Designing a minibinder against a glyoxalase family protein from Aquificales

The target, a glyoxalase family protein or possibly one domain of it: MDKLPEDENSIEKGVIFRPHHVSITVKDPEKSRNFYKLFGFKEVFRWSDSSTTVIHMKLNDLILEIFSFKETESSSDQRESLEEELKIIGVKHFALRVKDIQKAKKFLSEIGIVPENTRINKGRTGILYFFIRDPDGIFVEIVQDDRNI

The starting binder, 66 residues long: SEELERELAKMPRSTLIRILRYLLRQAGSSGPDSRLSNLSRSILIRLLEILLDDDDALQEEFRRIR

Co-folded model of the target and the binder:
């Protein structure tokens, strides 16, 4: 029988979903790999041919799948403001959870990932958050969520 | 590795900061906003170990610039 509490709520016996990965496409996979190592991701898989590189980096139960293509195209309106990006239909960003967002902001500013004066925002549920940009301008959300959910 | 850890442990703090700044720049994290002088020696070493771990190209570069 399925052993996790959420498994008792599955609609179909033996069909249990769990999170697996998010995917990004980047210009320089080695730069991105090294960037995400700073957050605790570790490379667990790599494949490449003459035109494509794929790297899987794992942080606990999350896999970040990094693609790089020899002929990569990007829109000139990509990586604009967060507000403008959120209005475009599609997958937006992923988030990384921390226990202490003030310490996370301090650390990330000390290593040059965000400005020291970056604002920590408070959502309606009391969630604390701010955003960073990776080397390709991809938004990553840093979140502290103290709710028991 | 234990060998890398021993190497880093011998370095002056200023050398650790210089190398870390270079490697952070290669990782797309950097610029005049960084304040690496505020980091403890143990954190400087930990960051260098993280960046150099399982990366032959960066380890070769590290040996060249240290």

The site lies mainly on two helical stretches of the target, one carrying Arg33, Asn34, Phe35, Lys37 and Leu38, the other Phe107, Glu110 and Ile111, followed by a loop with Gly112, Ile113 and Glu116. The binder meets this mix of hydrophobic and polar groups with its second and third helices and the loop after each. None of these binders has been made or tested; all structures and binding effects are computed.

1. The first design is Leu24Trp/Gly28Tyr. Binder Leu24, in helix 2, rests against target Leu38 and Ile111, while Gly28, in the following loop, grazes target Lys31 and Pro135. The prediction classes the pair as strongly affinity-reducing. The variant cannot be placed reliably on the target, so there are no new contacts to read. Two bulky rings may be more than the interface can accommodate.

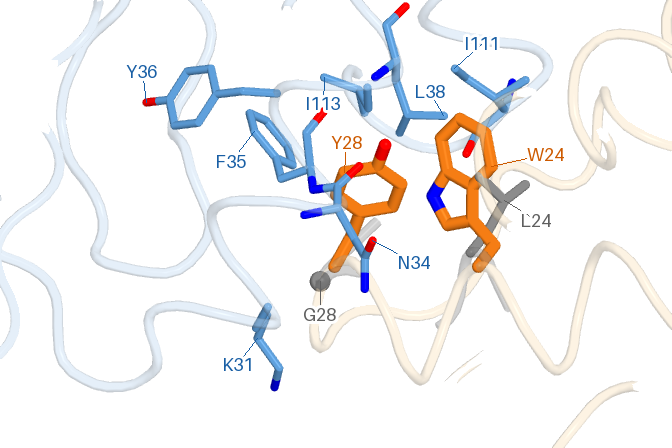
Leu24Trp/Gly28Tyr laid onto the earlier design's pose, with old side chains gray, new ones orange and target residues, including Lys31, Leu38 and Ile111, blue. Each close-up shows one of several predicted models, with close polar atoms joined by dashes; some don't hold up in repeat predictions, and the text doesn't count them.

2. Gly28Tyr/Leu36Lys changes the same glycine along with Leu36, a binder loop residue lying against target Ile111. The takeaway is that predicted binding deteriorates sharply. Again no trustworthy placement emerges. Tyrosine may restrict a loop that needs glycine's flexibility, or lysine may put charge against a hydrophobic neighbour; the pair cannot tell us which.

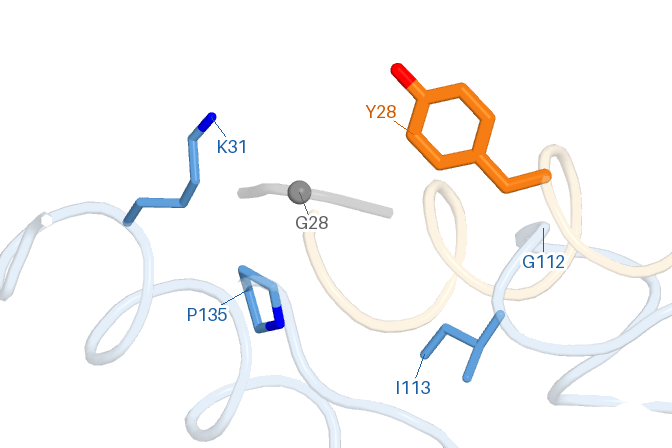
Gly28Tyr laid onto the earlier design's pose, near target Lys31, Gly112, Ile113 and Pro135.

3. Next is Arg35Asn/Leu58Thr. Binder loop residue Arg35 makes a backbone hydrogen bond with target Glu110 and a salt bridge with target Glu116; Leu58, in helix 4, just reaches target Asn34. Compared with the starting design, predicted affinity is essentially unchanged. Asn35 keeps the backbone bond but not the bridge, Thr58 has no lasting contact, and binder Asp53 loses its hydrogen bond to target Lys37. That bridge seems dispensable here. Neither change is kept.

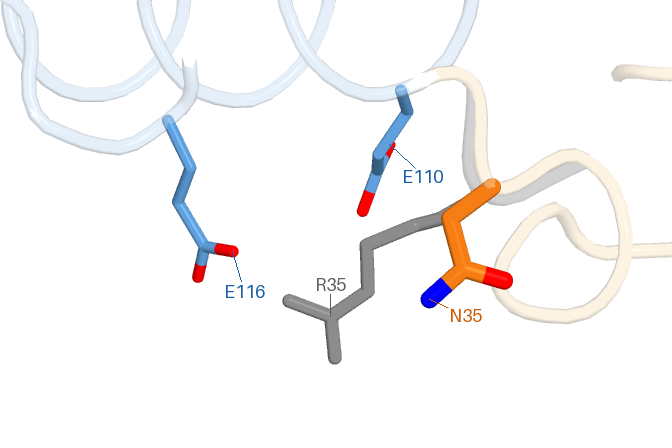
Arg35Asn beside target Glu110 and Glu116.

4. Ser29Val replaces a binder loop serine that hydrogen-bonds to the backbone of target Ile111 and touches target Ile113. It yields a binder predicted to grip more firmly than the starting design. Val29 nestles against target Phe35, Gly112 and Ile113. Elsewhere, binder Asp55 gains a hydrogen bond to target Asn34, and binder Leu24 leaves target Ile111. Covering this largely nonpolar patch probably repays the lost serine bond. This becomes the best design so far.

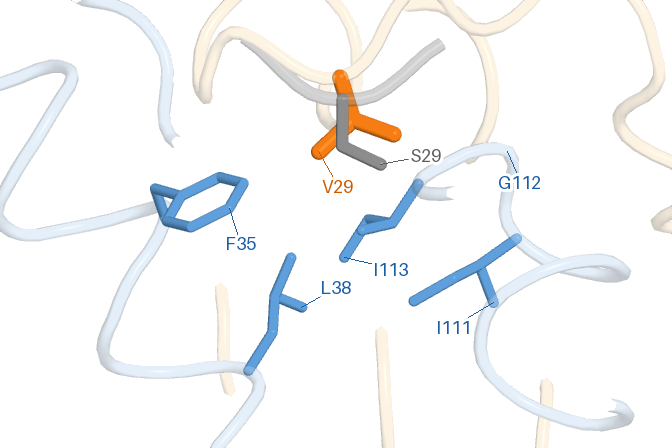
Ser29Val among target Phe35, Leu38, Ile111, Gly112 and Ile113.

5. In Asn38Arg/Leu58Met, the binder's loop asparagine starts against target Glu110, and the leucine only brushes target Asn34. The computed classification is affinity-enhancing. Arg38 keeps the contact and adds a salt bridge to target Glu116, while Met58 settles onto target Asn34. A long cation suits this acidic corner, and flexible methionine may reach where leucine cannot, so either could be responsible. Both are carried forward.

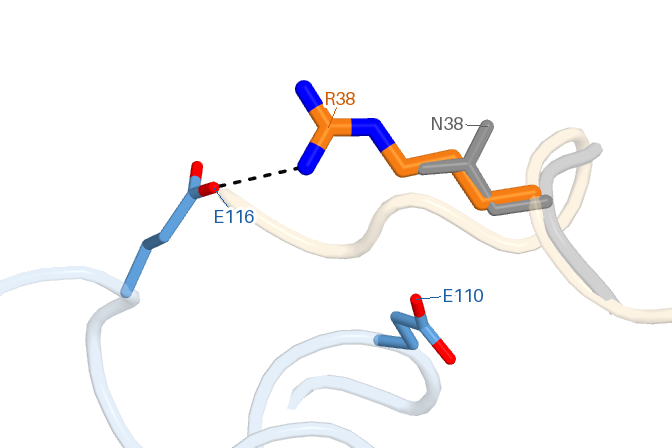
Asn38Arg with target Glu110 and Glu116.

6. Leu36Ile/Leu51Met alters the binder leucine on target Ile111 and another in helix 3, which contacts target Leu38 and makes a backbone hydrogen bond to target Lys37. The upshot is that modelled binding deteriorates. Both replacements keep those contacts, and Ile36 adds a backbone bond to target Glu110, but binder Arg35 and Arg38 no longer lie against that glutamate. Isoleucine's branching may shift the loop, though methionine could also be at fault.

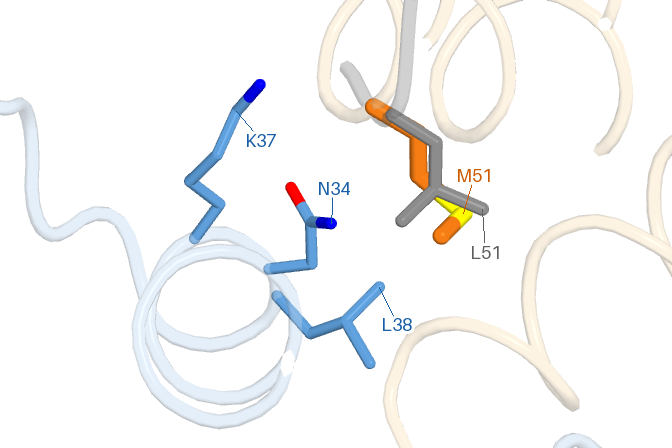
Leu51Met near target Asn34, Lys37 and Leu38.

7. Asp53Glu lengthens a binder loop residue that has a backbone hydrogen bond to target Lys37. In comparison with the best design so far, it shows no real change in predicted affinity. Glu53 keeps the bond and forms a salt bridge with target Lys42, while binder Asp54 loses one with target Arg33. The exchange plausibly cancels out, and Asp53 stays.

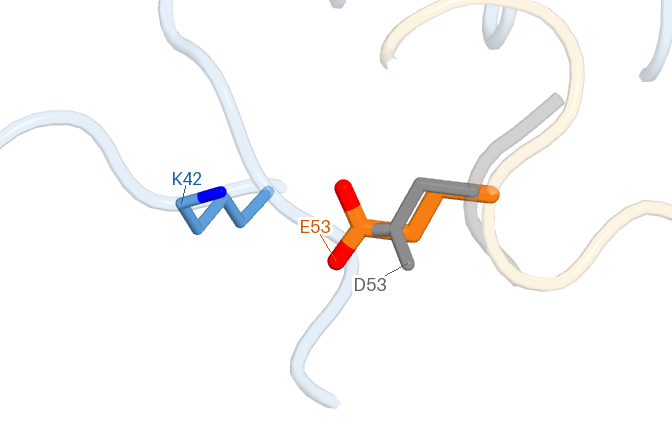
Asp53Glu and target Lys42.

8. Asp33Asn/Leu51Phe pairs a binder loop position lacking any persistent contact with the leucine on target Leu38. The resulting binder is expected to hold about as firmly as the best design so far. Phe51 retains the leucine's contacts and also reaches target Asn34, but binder Asp53 and Asp54 lose their bonds to target Lys37 and Arg33, respectively. Extra packing may offset those polar losses. Neither change is adopted.

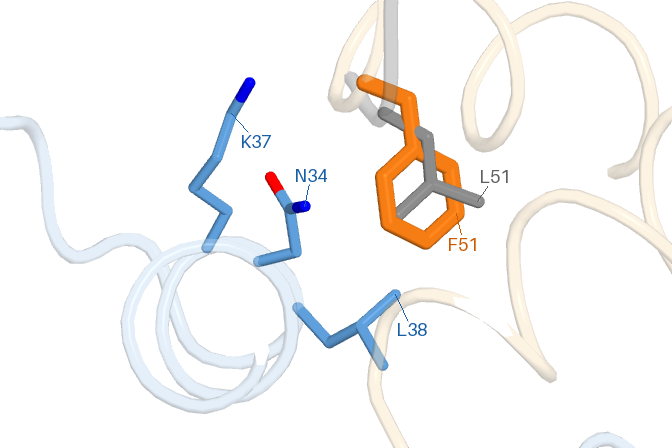
Leu51Phe near target Asn34, Lys37 and Leu38.

9. Leu36Phe/Asp54Ser replaces the binder leucine on target Ile111 and a loop aspartate tied to target Arg33 by a backbone hydrogen bond and a salt bridge. The pair is predicted to be strongly affinity-reducing. Phe36 finds no stable contact, and Ser54 keeps only the backbone bond. Binder Arg35 also leaves target Glu110, and binder Asp55 loses its bond to target Asn34. The ring probably fits poorly, though the missing charge may contribute.

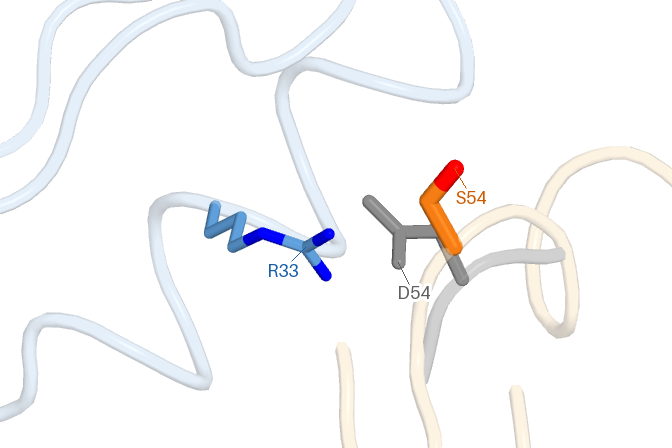
Asp54Ser beside target Arg33.

10. Arg35Lys/Asp55Ser involves two binder loops. Arg35 lies on target Glu110 and pairs with target Glu116. Asp55 forms salt bridges to target Arg33 and Lys37 and a hydrogen bond to target Asn34, and sits near the like charge of target Glu30. The takeaway is that predicted binding improves. Lys35 keeps only the Glu110 contact, and Ser55 merely skims the aspartate's bonding partners. Lost bonds do not explain a gain; relief of repulsion, or a lower cost of shedding water, might. Both changes enter the best design so far.

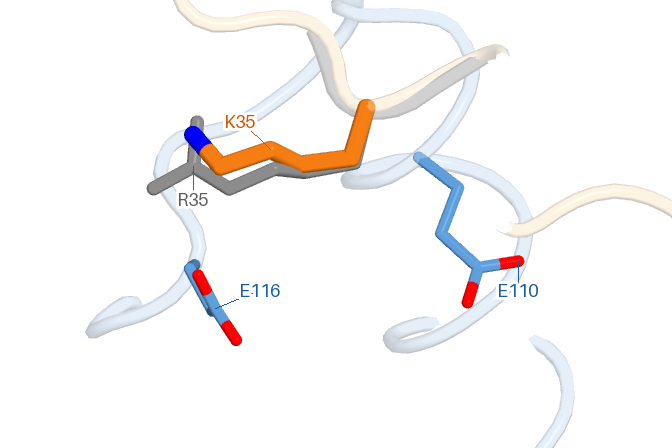
Arg35Lys with target Glu110 and Glu116.

11. Leu39Val shortens a binder loop residue resting on target Glu110. Against the best design so far, computed affinity is about the same. Val39 makes the same contact, so leucine's extra length seems unnecessary. The design keeps Leu39.

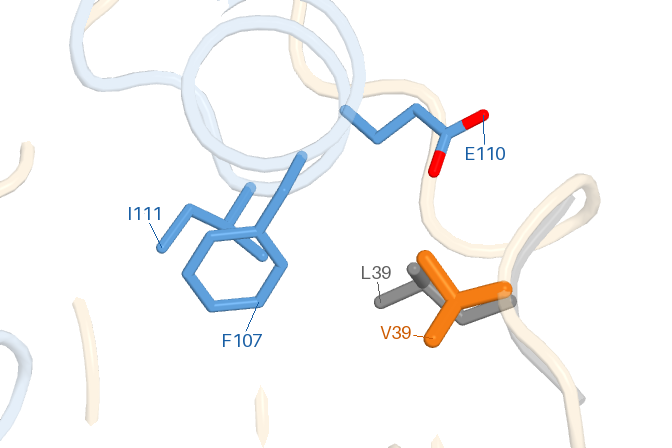
Leu39Val near target Phe107, Glu110 and Ile111.

12. Leu47Thr/Asp53Glu changes the binder's helix 3 leucine on target Phe107 and the aspartate bonded to target Lys37. It gives a binder whose predicted grip roughly matches the best design so far. Thr47 only grazes target Leu38 and Phe107, but binder Ile43 now meets that phenylalanine and binder Leu24 regains target Ile111, perhaps compensating. Glu53 again bridges to target Lys42 as binder Asp54 loses its bridge. Neither change is kept.

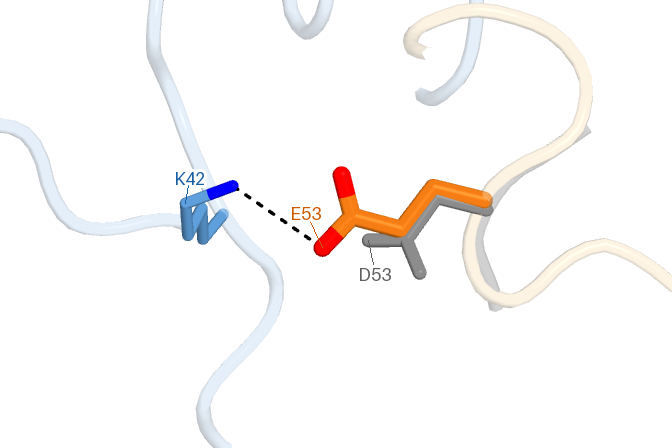
Asp53Glu shown with target Lys42.

13. Leu51Glu puts an acid where the binder touches target Leu38 and makes a backbone bond to target Lys37. The prediction classes it as strongly affinity-reducing. Glu51 forms a salt bridge with that lysine but loses both original interactions, and binder Lys35 comes away from target Glu110. An ion pair apparently cannot replace the hydrophobic contact and backbone bond here.

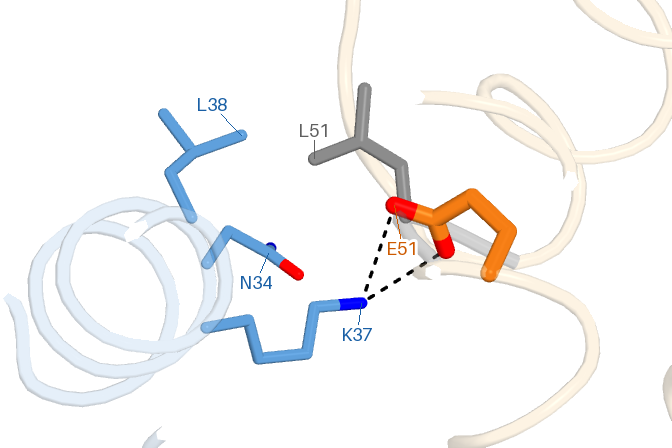
Leu51Glu near target Asn34, Lys37 and Leu38.

14. Leu24Trp now comes alone, at a binder position that currently touches target Leu38. The upshot is that expected binding deteriorates badly. Yet Trp24 contacts target Leu38 and Ile111, binder Gln26 gains a backbone bond to target Asn34, and binder Lys35 pairs with target Glu116. These contacts do not account for the loss; the large ring may strain the fit of helix 2.

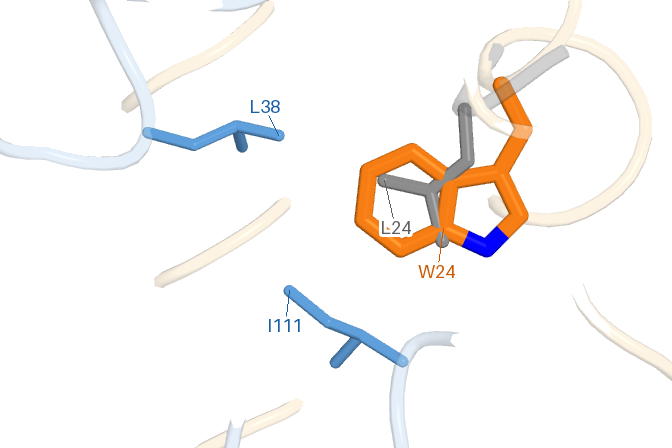
Leu24Trp with target Leu38 and Ile111.

15. Ser34Ala/Asp53Glu changes a binder loop serine, now without a regular partner, and the aspartate bonded to target Lys37. Compared with the best design so far, predicted affinity hardly moves. Ala34 lightly brushes target Ser109 through Gly112, and the bridge to target Lys42 once more replaces the one to target Arg33, apparently for no net benefit. Both changes are dropped.

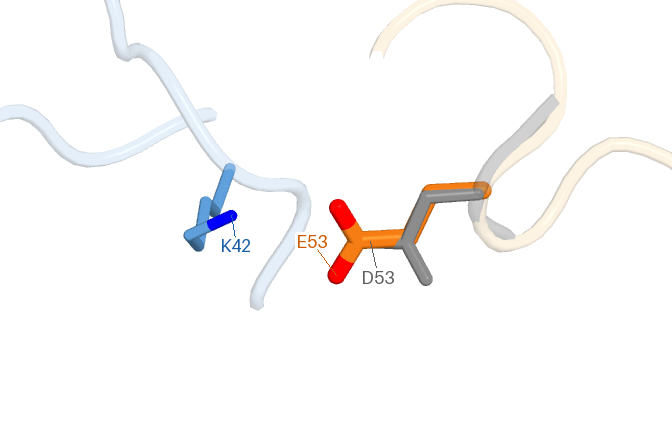
Asp53Glu alongside target Lys42.

16. Leu39Gln/Leu47Arg replaces the binder leucines on target Glu110 and Phe107, respectively. The resulting binder is predicted to grip far less firmly than the best design so far. Gln39 keeps its contact and adds a hydrogen bond to the backbone of target Glu110. Arg47 bridges to that glutamate and lies across target Phe107 and Ile111. Stripping water from polar groups beside this hydrophobic patch probably costs more than the bonds return, though neither change is isolated.

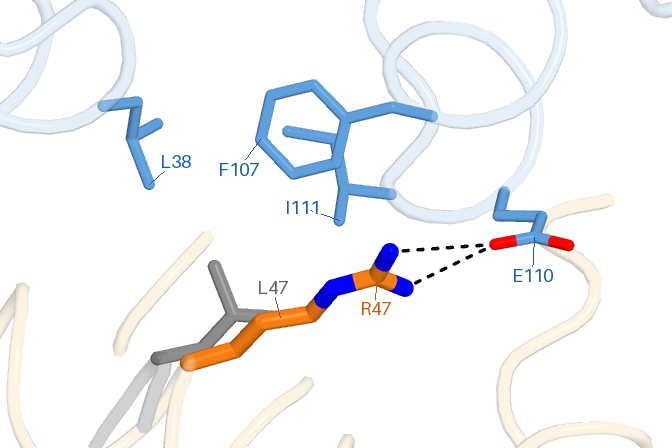
Leu47Arg among target Leu38, Phe107, Glu110 and Ile111.

17. Leu47Thr/Glu60Ala revisits the binder leucine on target Phe107, together with a helix 4 glutamate that has no consistent target contact. The computed classification is roughly affinity-neutral. Ala60 remains unengaged and Thr47 makes only glancing contact, while binder Ile43 and Leu24 again take up target Phe107 and Ile111. Neighbours seem able to cover for a small, uncharged residue here. Neither change is retained.

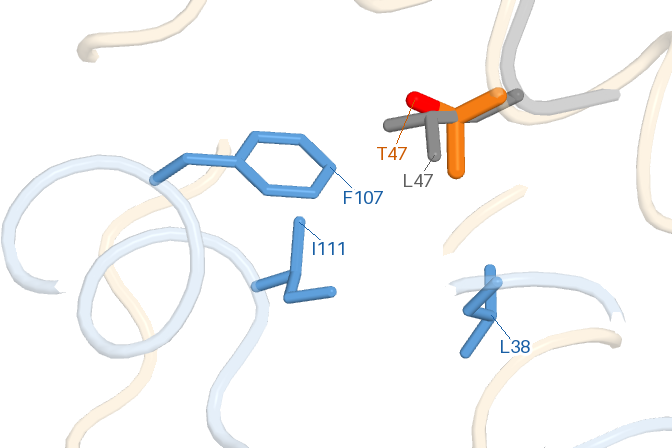
Leu47Thr near target Leu38, Phe107 and Ile111.

18. Leu51Trp/Met58Thr changes the binder leucine on target Leu38 and the methionine on target Asn34. The takeaway is that predicted binding deteriorates. Trp51 spreads over target Asn34, Lys37 and Leu38 and hydrogen-bonds to the asparagine's backbone, while Thr58 disengages. Binder Asp54 gains a bridge to target Lys37, but the earlier backbone bonds at binder positions 51, 53 and 54 disappear. The ring may displace that loop, and losing methionine may add to the cost.

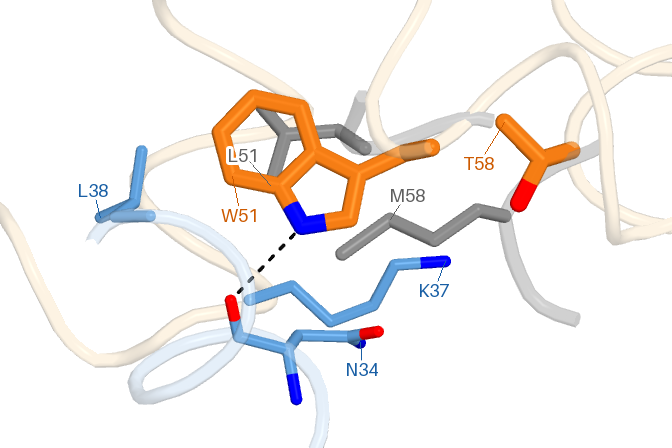
Leu51Trp/Met58Thr with target Asn34, Lys37 and Leu38.

The best design overall is design 10, which carries Ser29Val/Arg35Lys/Asn38Arg/Asp55Ser/Leu58Met. It is predicted to bind far better than the starting design, with a confidently modelled interface.

Its sequence: SEELERELAKMPRSTLIRILRYLLRQAGVSGPDSKLSRLSRSILIRLLEILLDDSDAMQEEFRRIR

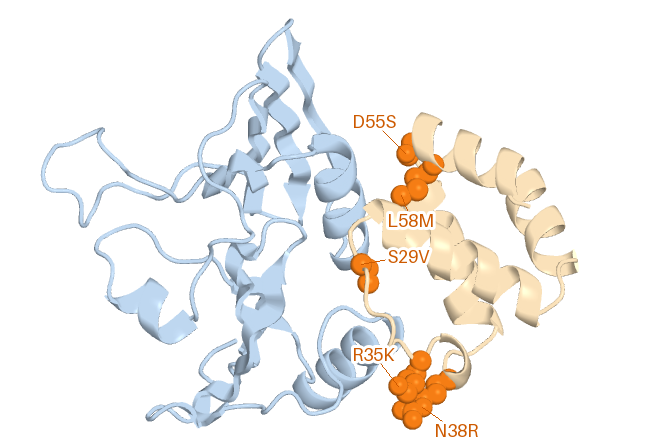
The whole final complex, with the target pale blue, the binder pale orange and side chains that differ from the start as orange spheres.

What the predictions favor against this target is a hydrophobic centre of moderately sized side chains: binder Leu24 and Leu51 on target Leu38, Leu36 on target Ile111, Leu47 on target Phe107, and Val29 on target Phe35, Gly112 and Ile113. Valine at 29 is the only change shown to improve predicted binding by itself. There is some latitude, with the binder tolerating valine at 39 and, in paired changes, threonine at 47 and phenylalanine at 51.

Around that centre, the favored design makes backbone hydrogen bonds from binder Ile50, Leu51 and Asp53 to target Lys37, and from Asp54, which also forms a salt bridge, to target Arg33. It sets the positive Lys35 and Arg38 against target Glu110, with the arginine reaching target Glu116, puts Ala27 and Met58 on target Asn34, and has a small neutral serine at 55. Arg38 and Met58 arrive together, as do Lys35 and Ser55, so credit belongs to the pairs.

The predictions clearly disfavor tryptophan at binder position 24 and glutamate at 51. Tyrosine at 28, glutamine at 39, arginine at 47, methionine or tryptophan at 51, serine at 54 and every tried replacement of Leu36 appear only in losing pairs, so they warrant caution without individual blame. Above all, an added salt bridge or hydrogen bond is no guarantee of better predicted binding, particularly when it costs a well-fitted hydrophobic side chain.